Our target is a bacterial DUF3883 domain-containing protein: MQVAWAYEEALGAQVYDVSTPEKAQLAGLDQWPGFDLLSRRPSGDQRCIEVKGRRAVGDVELKDNEWAKSANLREQYWLYVVYDCASAYPRLLRVADPFATLLVRAKGGVVIAESSVFEAAEELNP

We start from this 81-residue minibinder: SSPSERVLAKMRRKIDDARLFPDDRADLEAWALRIYEKFRGVIDNPNASESQREQLAYALATFTVMVRRAEAERERREAAQ

The two are predicted to dock like this:
């Protein structure tokens, strides 16, 4: 989080930590938004930023609620991945609208085959 | 002084203001000079691209975080004694 925060500030943004319900309320939000940073740039542009840090390059996980928030916020939602985050040369990768742009695989929840739905359901037609 | 020289001076002031072990101070001074040499053309160019400004911002942010980490490490070691 430190690197992502410092980066947005270096661009001149006002940055708010909204990573908990308490911090979100202190930042003036009615509800906890489900992401880590709210960045308000001088241009008026706002970014809803989820930060994932890893010590080494590897797969990144979003929890079900984080992925759902990415789908709700779309172009306003950003995933900032910080690889090598404890090193002197951290790598910041900024992903706009990860719901639309990333290839993902399921790790939680279920995928129900459509054939199973048709077999199990009672169908109504107009 | 040029805008890039003012940025270098600002980085050096951050190092000077921090409580650092001598080796960390020397490493960060070398780091600040590398940022200056790499980005002086961007800093002094009012027409630098957005991508160039973003790369500069990230280098400066990383430098700031490294100063903070080195200072925190000294605090941890002194508290443990």
């Amino acid at each position: 989080m430190q690197v992502a925060w410092a980066y947005e500030e270096a661009l001149g943004a006002q940055v708010y930590d909204v990573s908990t319900p308490e911090k979100a309320q202190l930042a003036g939000l009615d509800q906890w938004p489900g992401f880590d940073l709210l960045s308000r740039r001088p241009s008026g542009d706002q970014r809803c930023i989820e930060v994932k840090g890893r010590r080494a390059v590897g797969d990144v996980e979003l929890k079900d609620n984080e992925w759902a928030k990415s789908a709700n916020l779309r172009e306003q939602y950003w995933l900032y991945v910080v690889y090598d985050c404890a090193s002197a040369y951290p790598r910041l990768l900024r992903v706009a609208d990860p719901f639309a742009t990333l290839l993902v695989r399921a790790k939680g929840g279920v995928v129900i085959a459509e054939s199973s739905v048709f077999e199990a359901a009672e169908e109504l037609n107009p | 002084s040029s805008p890039s020289e003012r940025v270098l001076a600002k980085m050096r002031r951050k190092i000077d203001d921090a409580r650092l072990f001598p080796d960390d101070r020397a490493d960060l001074e070398a780091w600040a000079l590398r940022i200056y040499e790499k980005f002086r053309g961007v800093i002094d160019n009012p027409n630098a691209s957005e991508s160039q400004r973003e790369q500069l911002a990230y280098a400066l942010a990383t430098f700031t975080v490294m100063v903070r980490r080195a200072e925190a490490e000294r605090e941890r070691r002194e508290a443990a004694q």

The site on the target combines a helical face running from Gln2 to Leu11, a loop from Ala86 to Pro90, a strand carrying Leu92 and Arg94, and the tail from Glu122 to Pro126. Every structure and outcome you will meet is computed, with no experiment behind it. Mutations are always in the binder, and each design is built on and compared with the best so far, which we call the template.

## Design 1: Ala61Val

Ala61, on the binder's third helix, sits against target Ala6 and Tyr7. If Ala61Val is made, binding is likely to be much poorer. The binder no longer docks convincingly, which suggests there is no room here for a branched side chain.

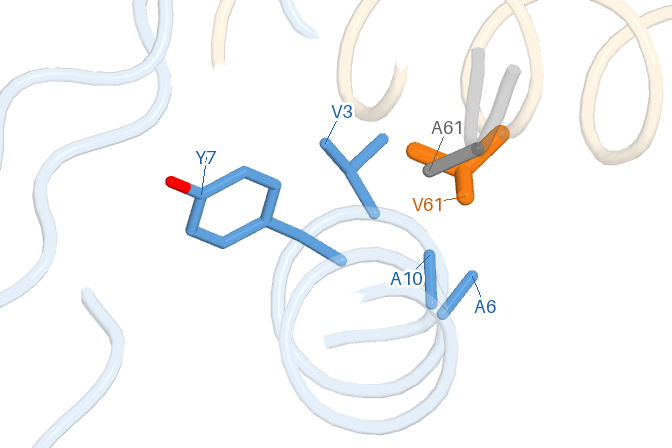
Ala61Val, with the old side chain gray, the new one orange, and target Val3, Ala6, Tyr7 and Ala10 blue. Here and below, any dashes link polar atoms that lie close in one sampled model; only those that persist from model to model count as bonds in the text.

## Design 2: Arg13Gln/Tyr58Leu/Met66Gly

Binder Tyr58 lies against target Val3, Tyr7 and Leu92 and hydrogen-bonds to the backbone of Pro90 and Leu92. Binder Met66 touches target Ala88, while Arg13 has no lasting contact. Predicted affinity after these mutations: reduced. No reliable pose emerges. Losing the tyrosine's hydrogen bonds could be responsible, but so could putting glycine in a helix.

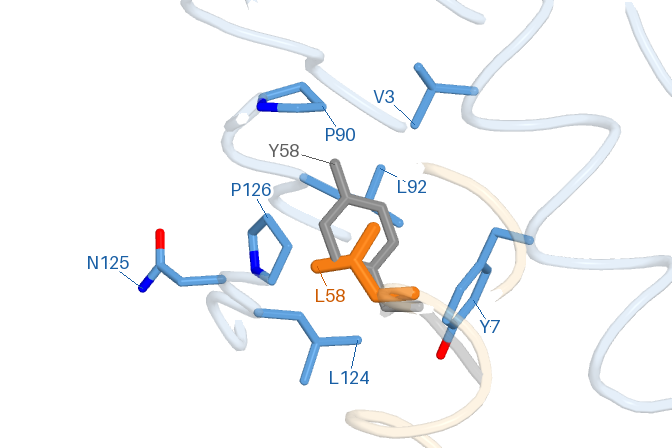
Tyr58Leu among target Val3, Tyr7, Pro90 and Leu92.

## Design 3: Glu54Leu/Thr62Leu/Arg69Lys

Along the third helix, Glu54 forms a salt bridge with target Arg94, Thr62 meets target Pro90, and Arg69 hydrogen-bonds to the target backbone from Cys85 to Ser87. What this variant is expected to do to binding is reduce it sharply. Its placement is uncertain. Lost polar interactions are a plausible cause, though we cannot separate the mutations.

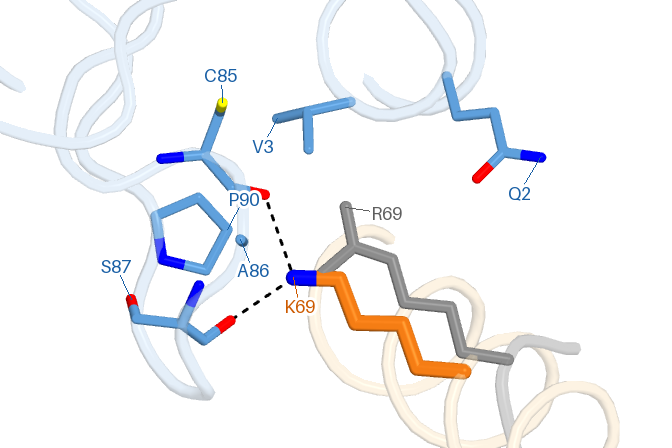
Arg69Lys beside target Cys85, Ala86 and Ser87.

## Design 4: Tyr58His

Now Tyr58 changes alone, where it meets the target's helix and the backbone of Pro90 and Leu92. The Tyr58His variant is predicted to bind far worse, and finds no dependable pose. An aromatic ring alone seems insufficient, perhaps because histidine cannot reach as far as tyrosine's hydroxyl.

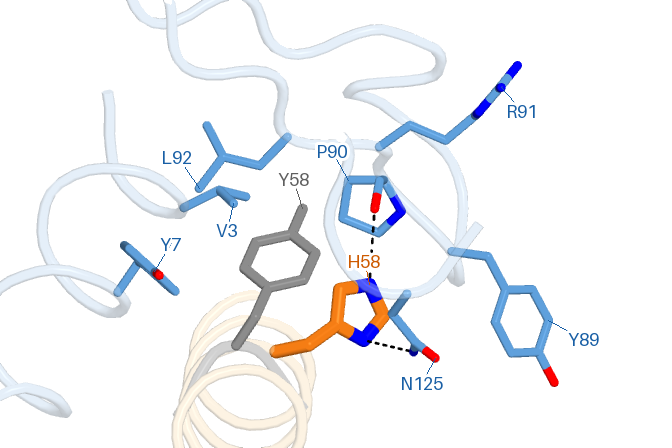
Tyr58His with target Tyr7, Pro90 and Leu92.

## Design 5: Asp27Glu/Trp31Arg/Ala70Leu

Trp31, on the binder's second helix, rests on target Tyr89. Neither Asp27 nor Ala70 steadily touches the target. In the presence of these mutations, modelled binding appears greatly enhanced, and this becomes our template.

Binder Arg31 keeps the Tyr89 contact and adds a hydrogen bond to the backbone of target Ala88, while Glu27 and Leu70 stay off the interface. Binder Tyr58 also trades packing against target Val3 for Pro90. Arginine can both lie along a ring and donate to a carbonyl, an attractive explanation, but the credit belongs to the whole set.

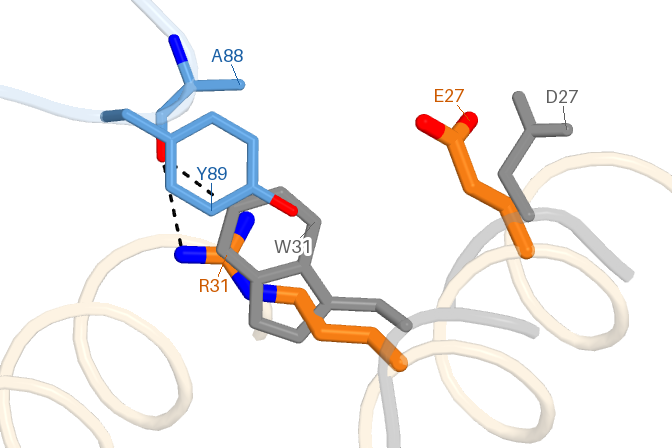
Trp31Arg and Asp27Glu, shown with target Ala88 and Tyr89.

## Design 6: Arg34Met/Lys38Arg/Tyr58Ile

In this template, Arg34 hydrogen-bonds to target Tyr89 and Lys38 grazes target Pro126. Tyr58 nestles among the target's Tyr7, Pro90, Leu92 and tail. If these mutations are made, binding is likely to be much poorer. No clear docking remains, plausibly because methionine and isoleucine cannot replace the original hydrogen bonds.

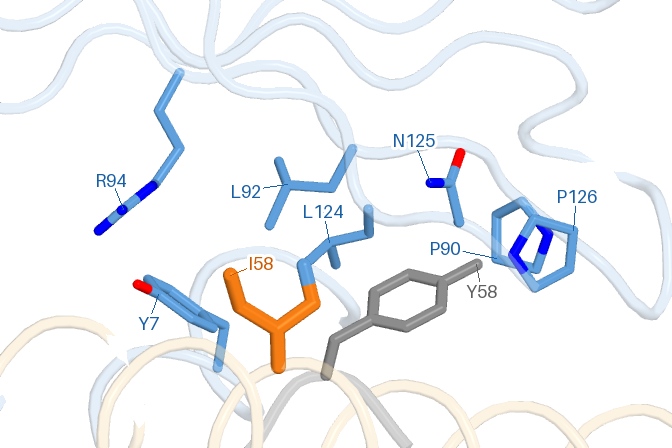
Tyr58Ile amid target Tyr7, Pro90, Leu92 and Leu124 to Pro126.

## Design 7: Glu54Pro

Glu54 pairs with target Arg94, although it also sits near the like charge of target Glu122. Computed affinity after Glu54Pro: reduced. The proline touches target Leu124, but the salt bridge is gone. That pairing probably outweighs the nearby repulsion, and proline may also disturb the helix.

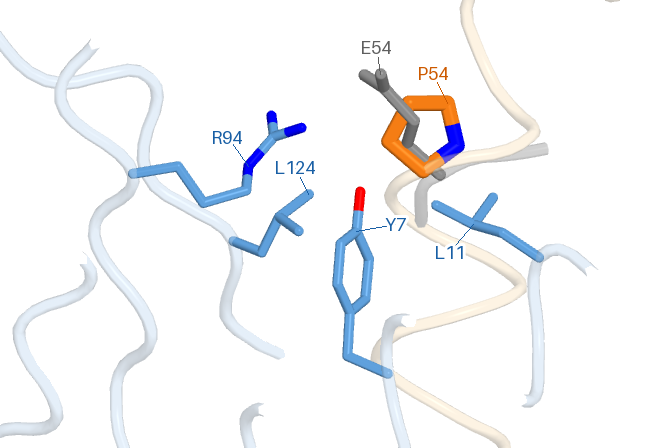
Glu54Pro near target Arg94 and Leu124.

## Design 8: Arg34Val

Here we change only Arg34, which hydrogen-bonds from the second helix to target Tyr89. What Arg34Val does to predicted binding is reduce it. Valine makes no lasting contact. Binder Arg31 also loses its bond to target Ala88, and Tyr58 its packing against target Pro90, so Arg34 may help seat the binder on this loop.

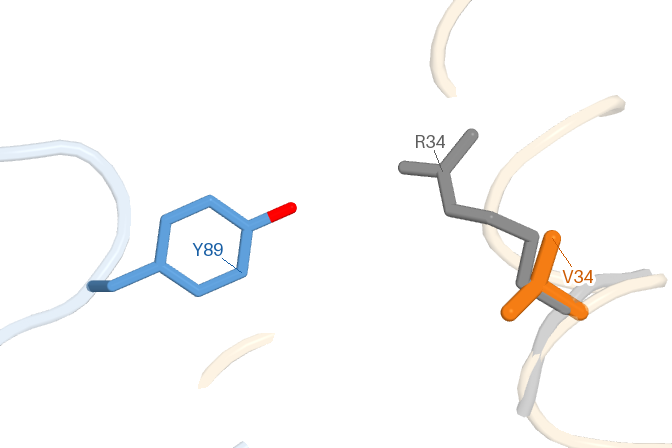
Arg34Val with target Tyr89.

## Design 9: Gln55Met/Ala57Leu/Val65Arg

Gln55 hydrogen-bonds to the backbone of target Asn125. Ala57 fits against target Tyr7, Ala10 and Leu11, and Val65 against target Gln2 and Val3. This variant is expected to bind far worse. It has no trustworthy pose, possibly because larger side chains hold the facing helices apart.

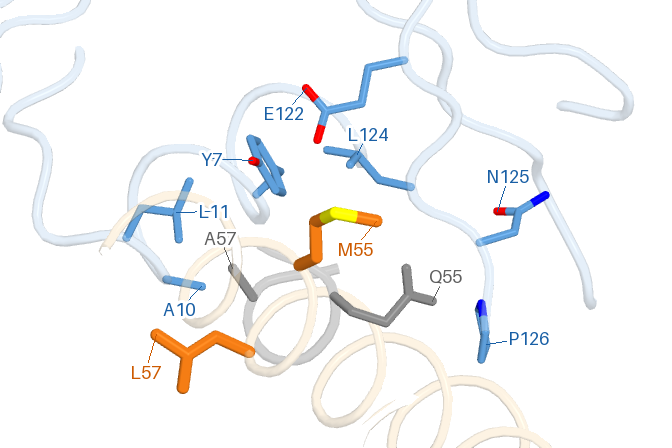
Ala57Leu and Gln55Met with target Tyr7, Ala10, Leu11 and Asn125.

## Design 10: Met66Gln

Met66, on the third helix, leans on target Ala88. In the presence of Met66Gln, computed binding appears enhanced, so we carry it forward in the template. Glutamine keeps that contact, while binder Tyr58 loses its packing against target Pro90, and binder Arg69 its bonds to target Cys85 and Ser87. The contacts do not explain the gain, though a polar side chain may suit this spot beside the loop.

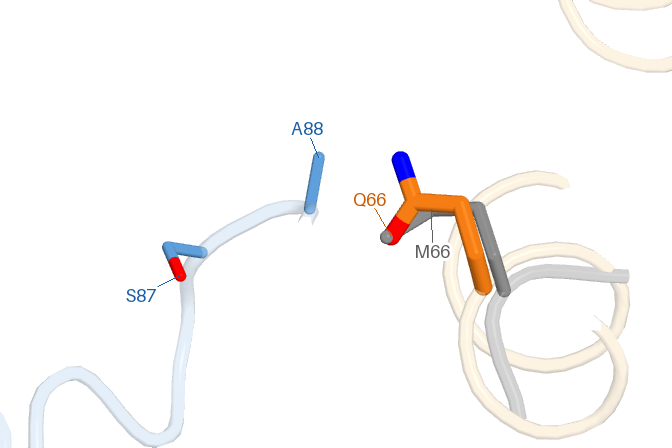
Met66Gln beside target Ser87 and Ala88.

## Design 11: Glu71Lys

Glu71, further along the third helix, has no steady partner on the target. If Glu71Lys is made, binding is likely to be comparable, and we keep the template. Lysine finds no partner either, presumably why the charge reversal matters so little.

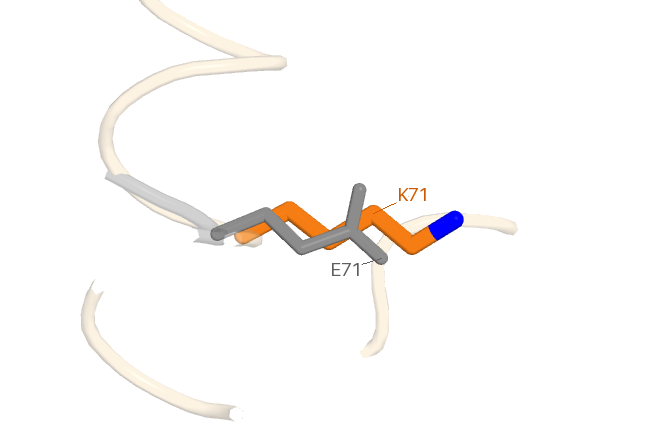
Glu71Lys, with no target residue close enough to draw.

## Design 12: Arg69Ile

Arg69 still touches target Ala86 and hydrogen-bonds to its backbone. Predicted affinity after Arg69Ile: reduced. Isoleucine loses both interactions, suggesting that this position needs length and a hydrogen-bond donor.

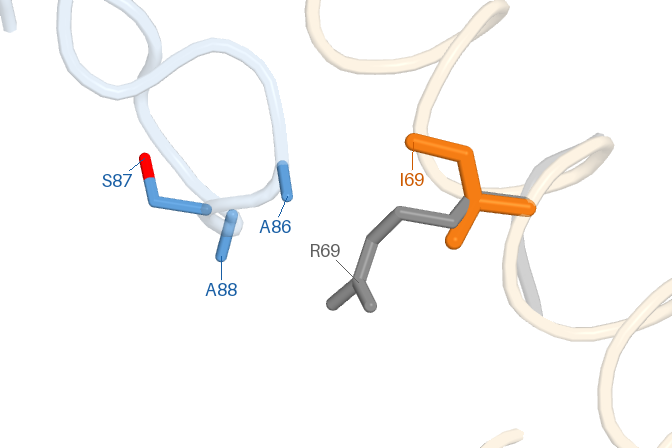
Arg69Ile with target Ala86, Ser87 and Ala88.

## Design 13: Arg31Ile/Glu54Trp/Arg68Ala

Arg31 engages target Ala88 and Tyr89, Glu54 pairs with target Arg94, and Arg68 has no regular contact. What this variant does to modelled binding is reduce it severely. Its position on the target is unresolved. Removing a backbone hydrogen bond and the salt bridge together may be the cause.

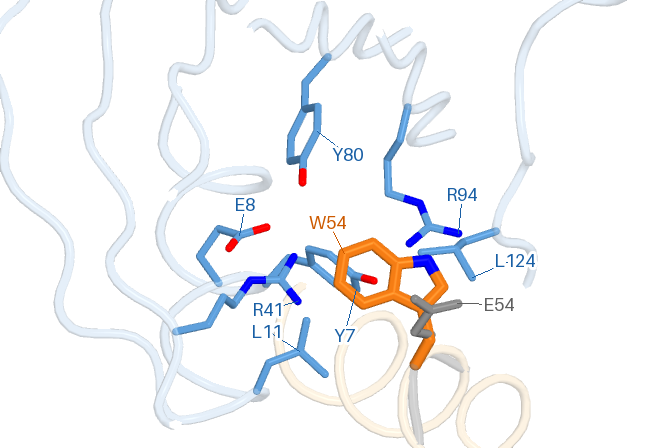
Glu54Trp, laid onto the template's pose, near target Tyr7, Arg94 and Leu124.

## Design 14: Tyr58Glu

Tyr58 sits among the target's Tyr7, Leu92 and tail, bonding to the backbone of Pro90. The Tyr58Glu variant is predicted to bind far worse, with no settled pose. Glutamate probably leaves the ring's space unfilled and puts negative charge beside nonpolar groups and a backbone carbonyl.

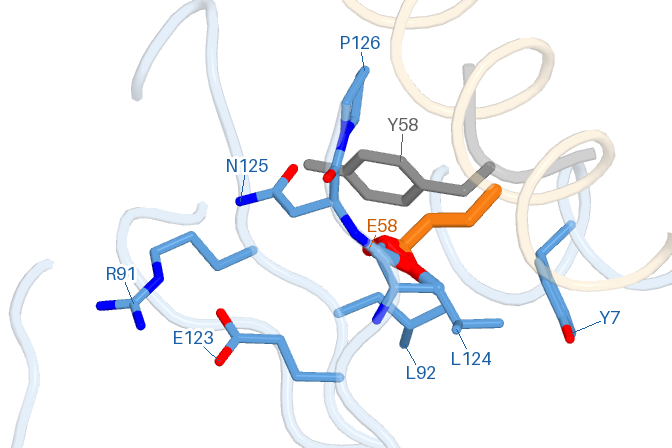
Tyr58Glu among target Tyr7, Leu92 and Glu123 to Pro126.

## Design 15: Leu60Ala/Ala61Glu/Val65Ala

Leu60 just brushes target Ala10, Ala61 faces target Ala6 and Tyr7, and Val65 meets target Gln2 and Val3. In the presence of these mutations, predicted binding appears greatly diminished. No convincing complex emerges. Crowding at position 61 would fit what we saw with valine, although the added charge and both new alanines may contribute.

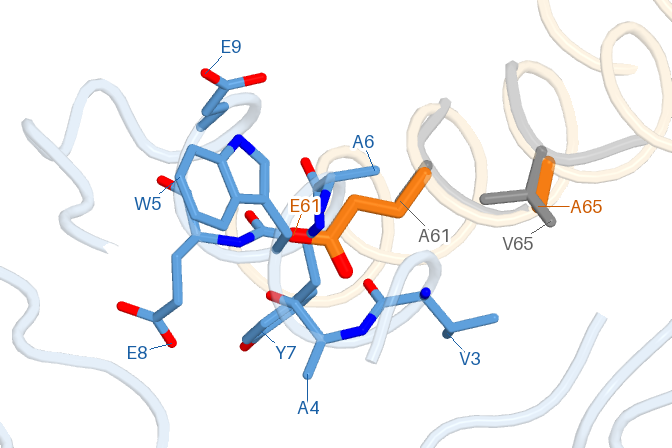
Ala61Glu and Val65Ala, laid onto the template's pose, against target Val3 to Glu9.

## Design 16: Lys38Arg/Ala57Val/Tyr58Ser

Lys38 skims target Pro126, Ala57 lies against the target's helix, and Tyr58 bridges its helix, strand and tail. If these mutations are made, binding is likely to be much poorer. The binder cannot be placed reliably. Losing the tyrosine could be enough, judging by its single mutations, and valine may add crowding.

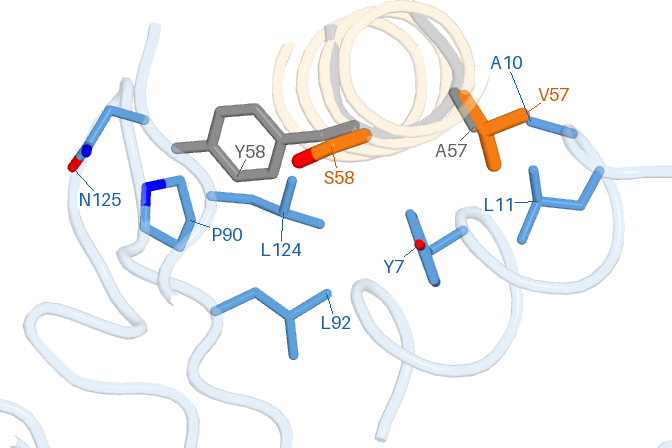
Tyr58Ser and Ala57Val, laid onto the template's pose, with target Tyr7, Ala10, Leu11 and Leu92.

## What this target wants

Our best design is design 10, which carries Asp27Glu/Trp31Arg/Met66Gln/Ala70Leu and is predicted to bind far better than the start, with a confidently modelled interface: SSPSERVLAKMRRKIDDARLFPDDRAELEARALRIYEKFRGVIDNPNASESQREQLAYALATFTVQVRRLEAERERREAAQ

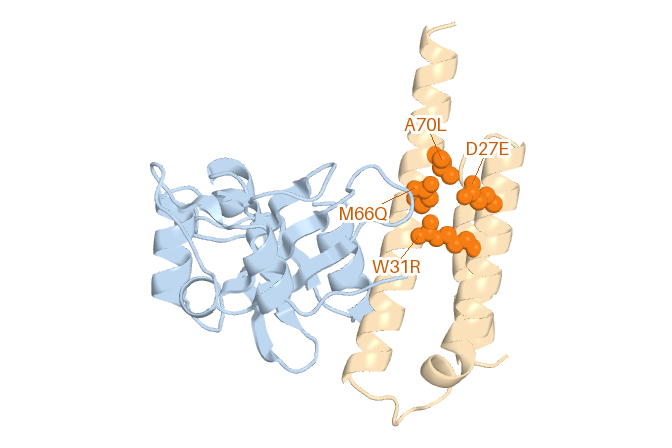
The whole complex, with the target pale blue, the binder pale orange and the mutated side chains as orange spheres.

The predictions favor a binder helix lying close against the target's helix, with tyrosine at position 58 supplying both a ring for packing and a hydrogen bond to the backbone of target Pro90. Beside it they favor alanine at 61 and, on weaker evidence from combined mutations, alanine at 57 and valine at 65.

Around that core, they favor polar side chains with reach: glutamate at 54 for target Arg94, arginine at 34 for target Tyr89, arginine at 69 for target Ala86, and glutamine over methionine at 66. Arginine at 31 fits this picture, though its gain comes in company with other mutations. What the predictions tell us to avoid is replacing Tyr58, adding bulk where the helices meet, and trading those polar contacts for nonpolar side chains.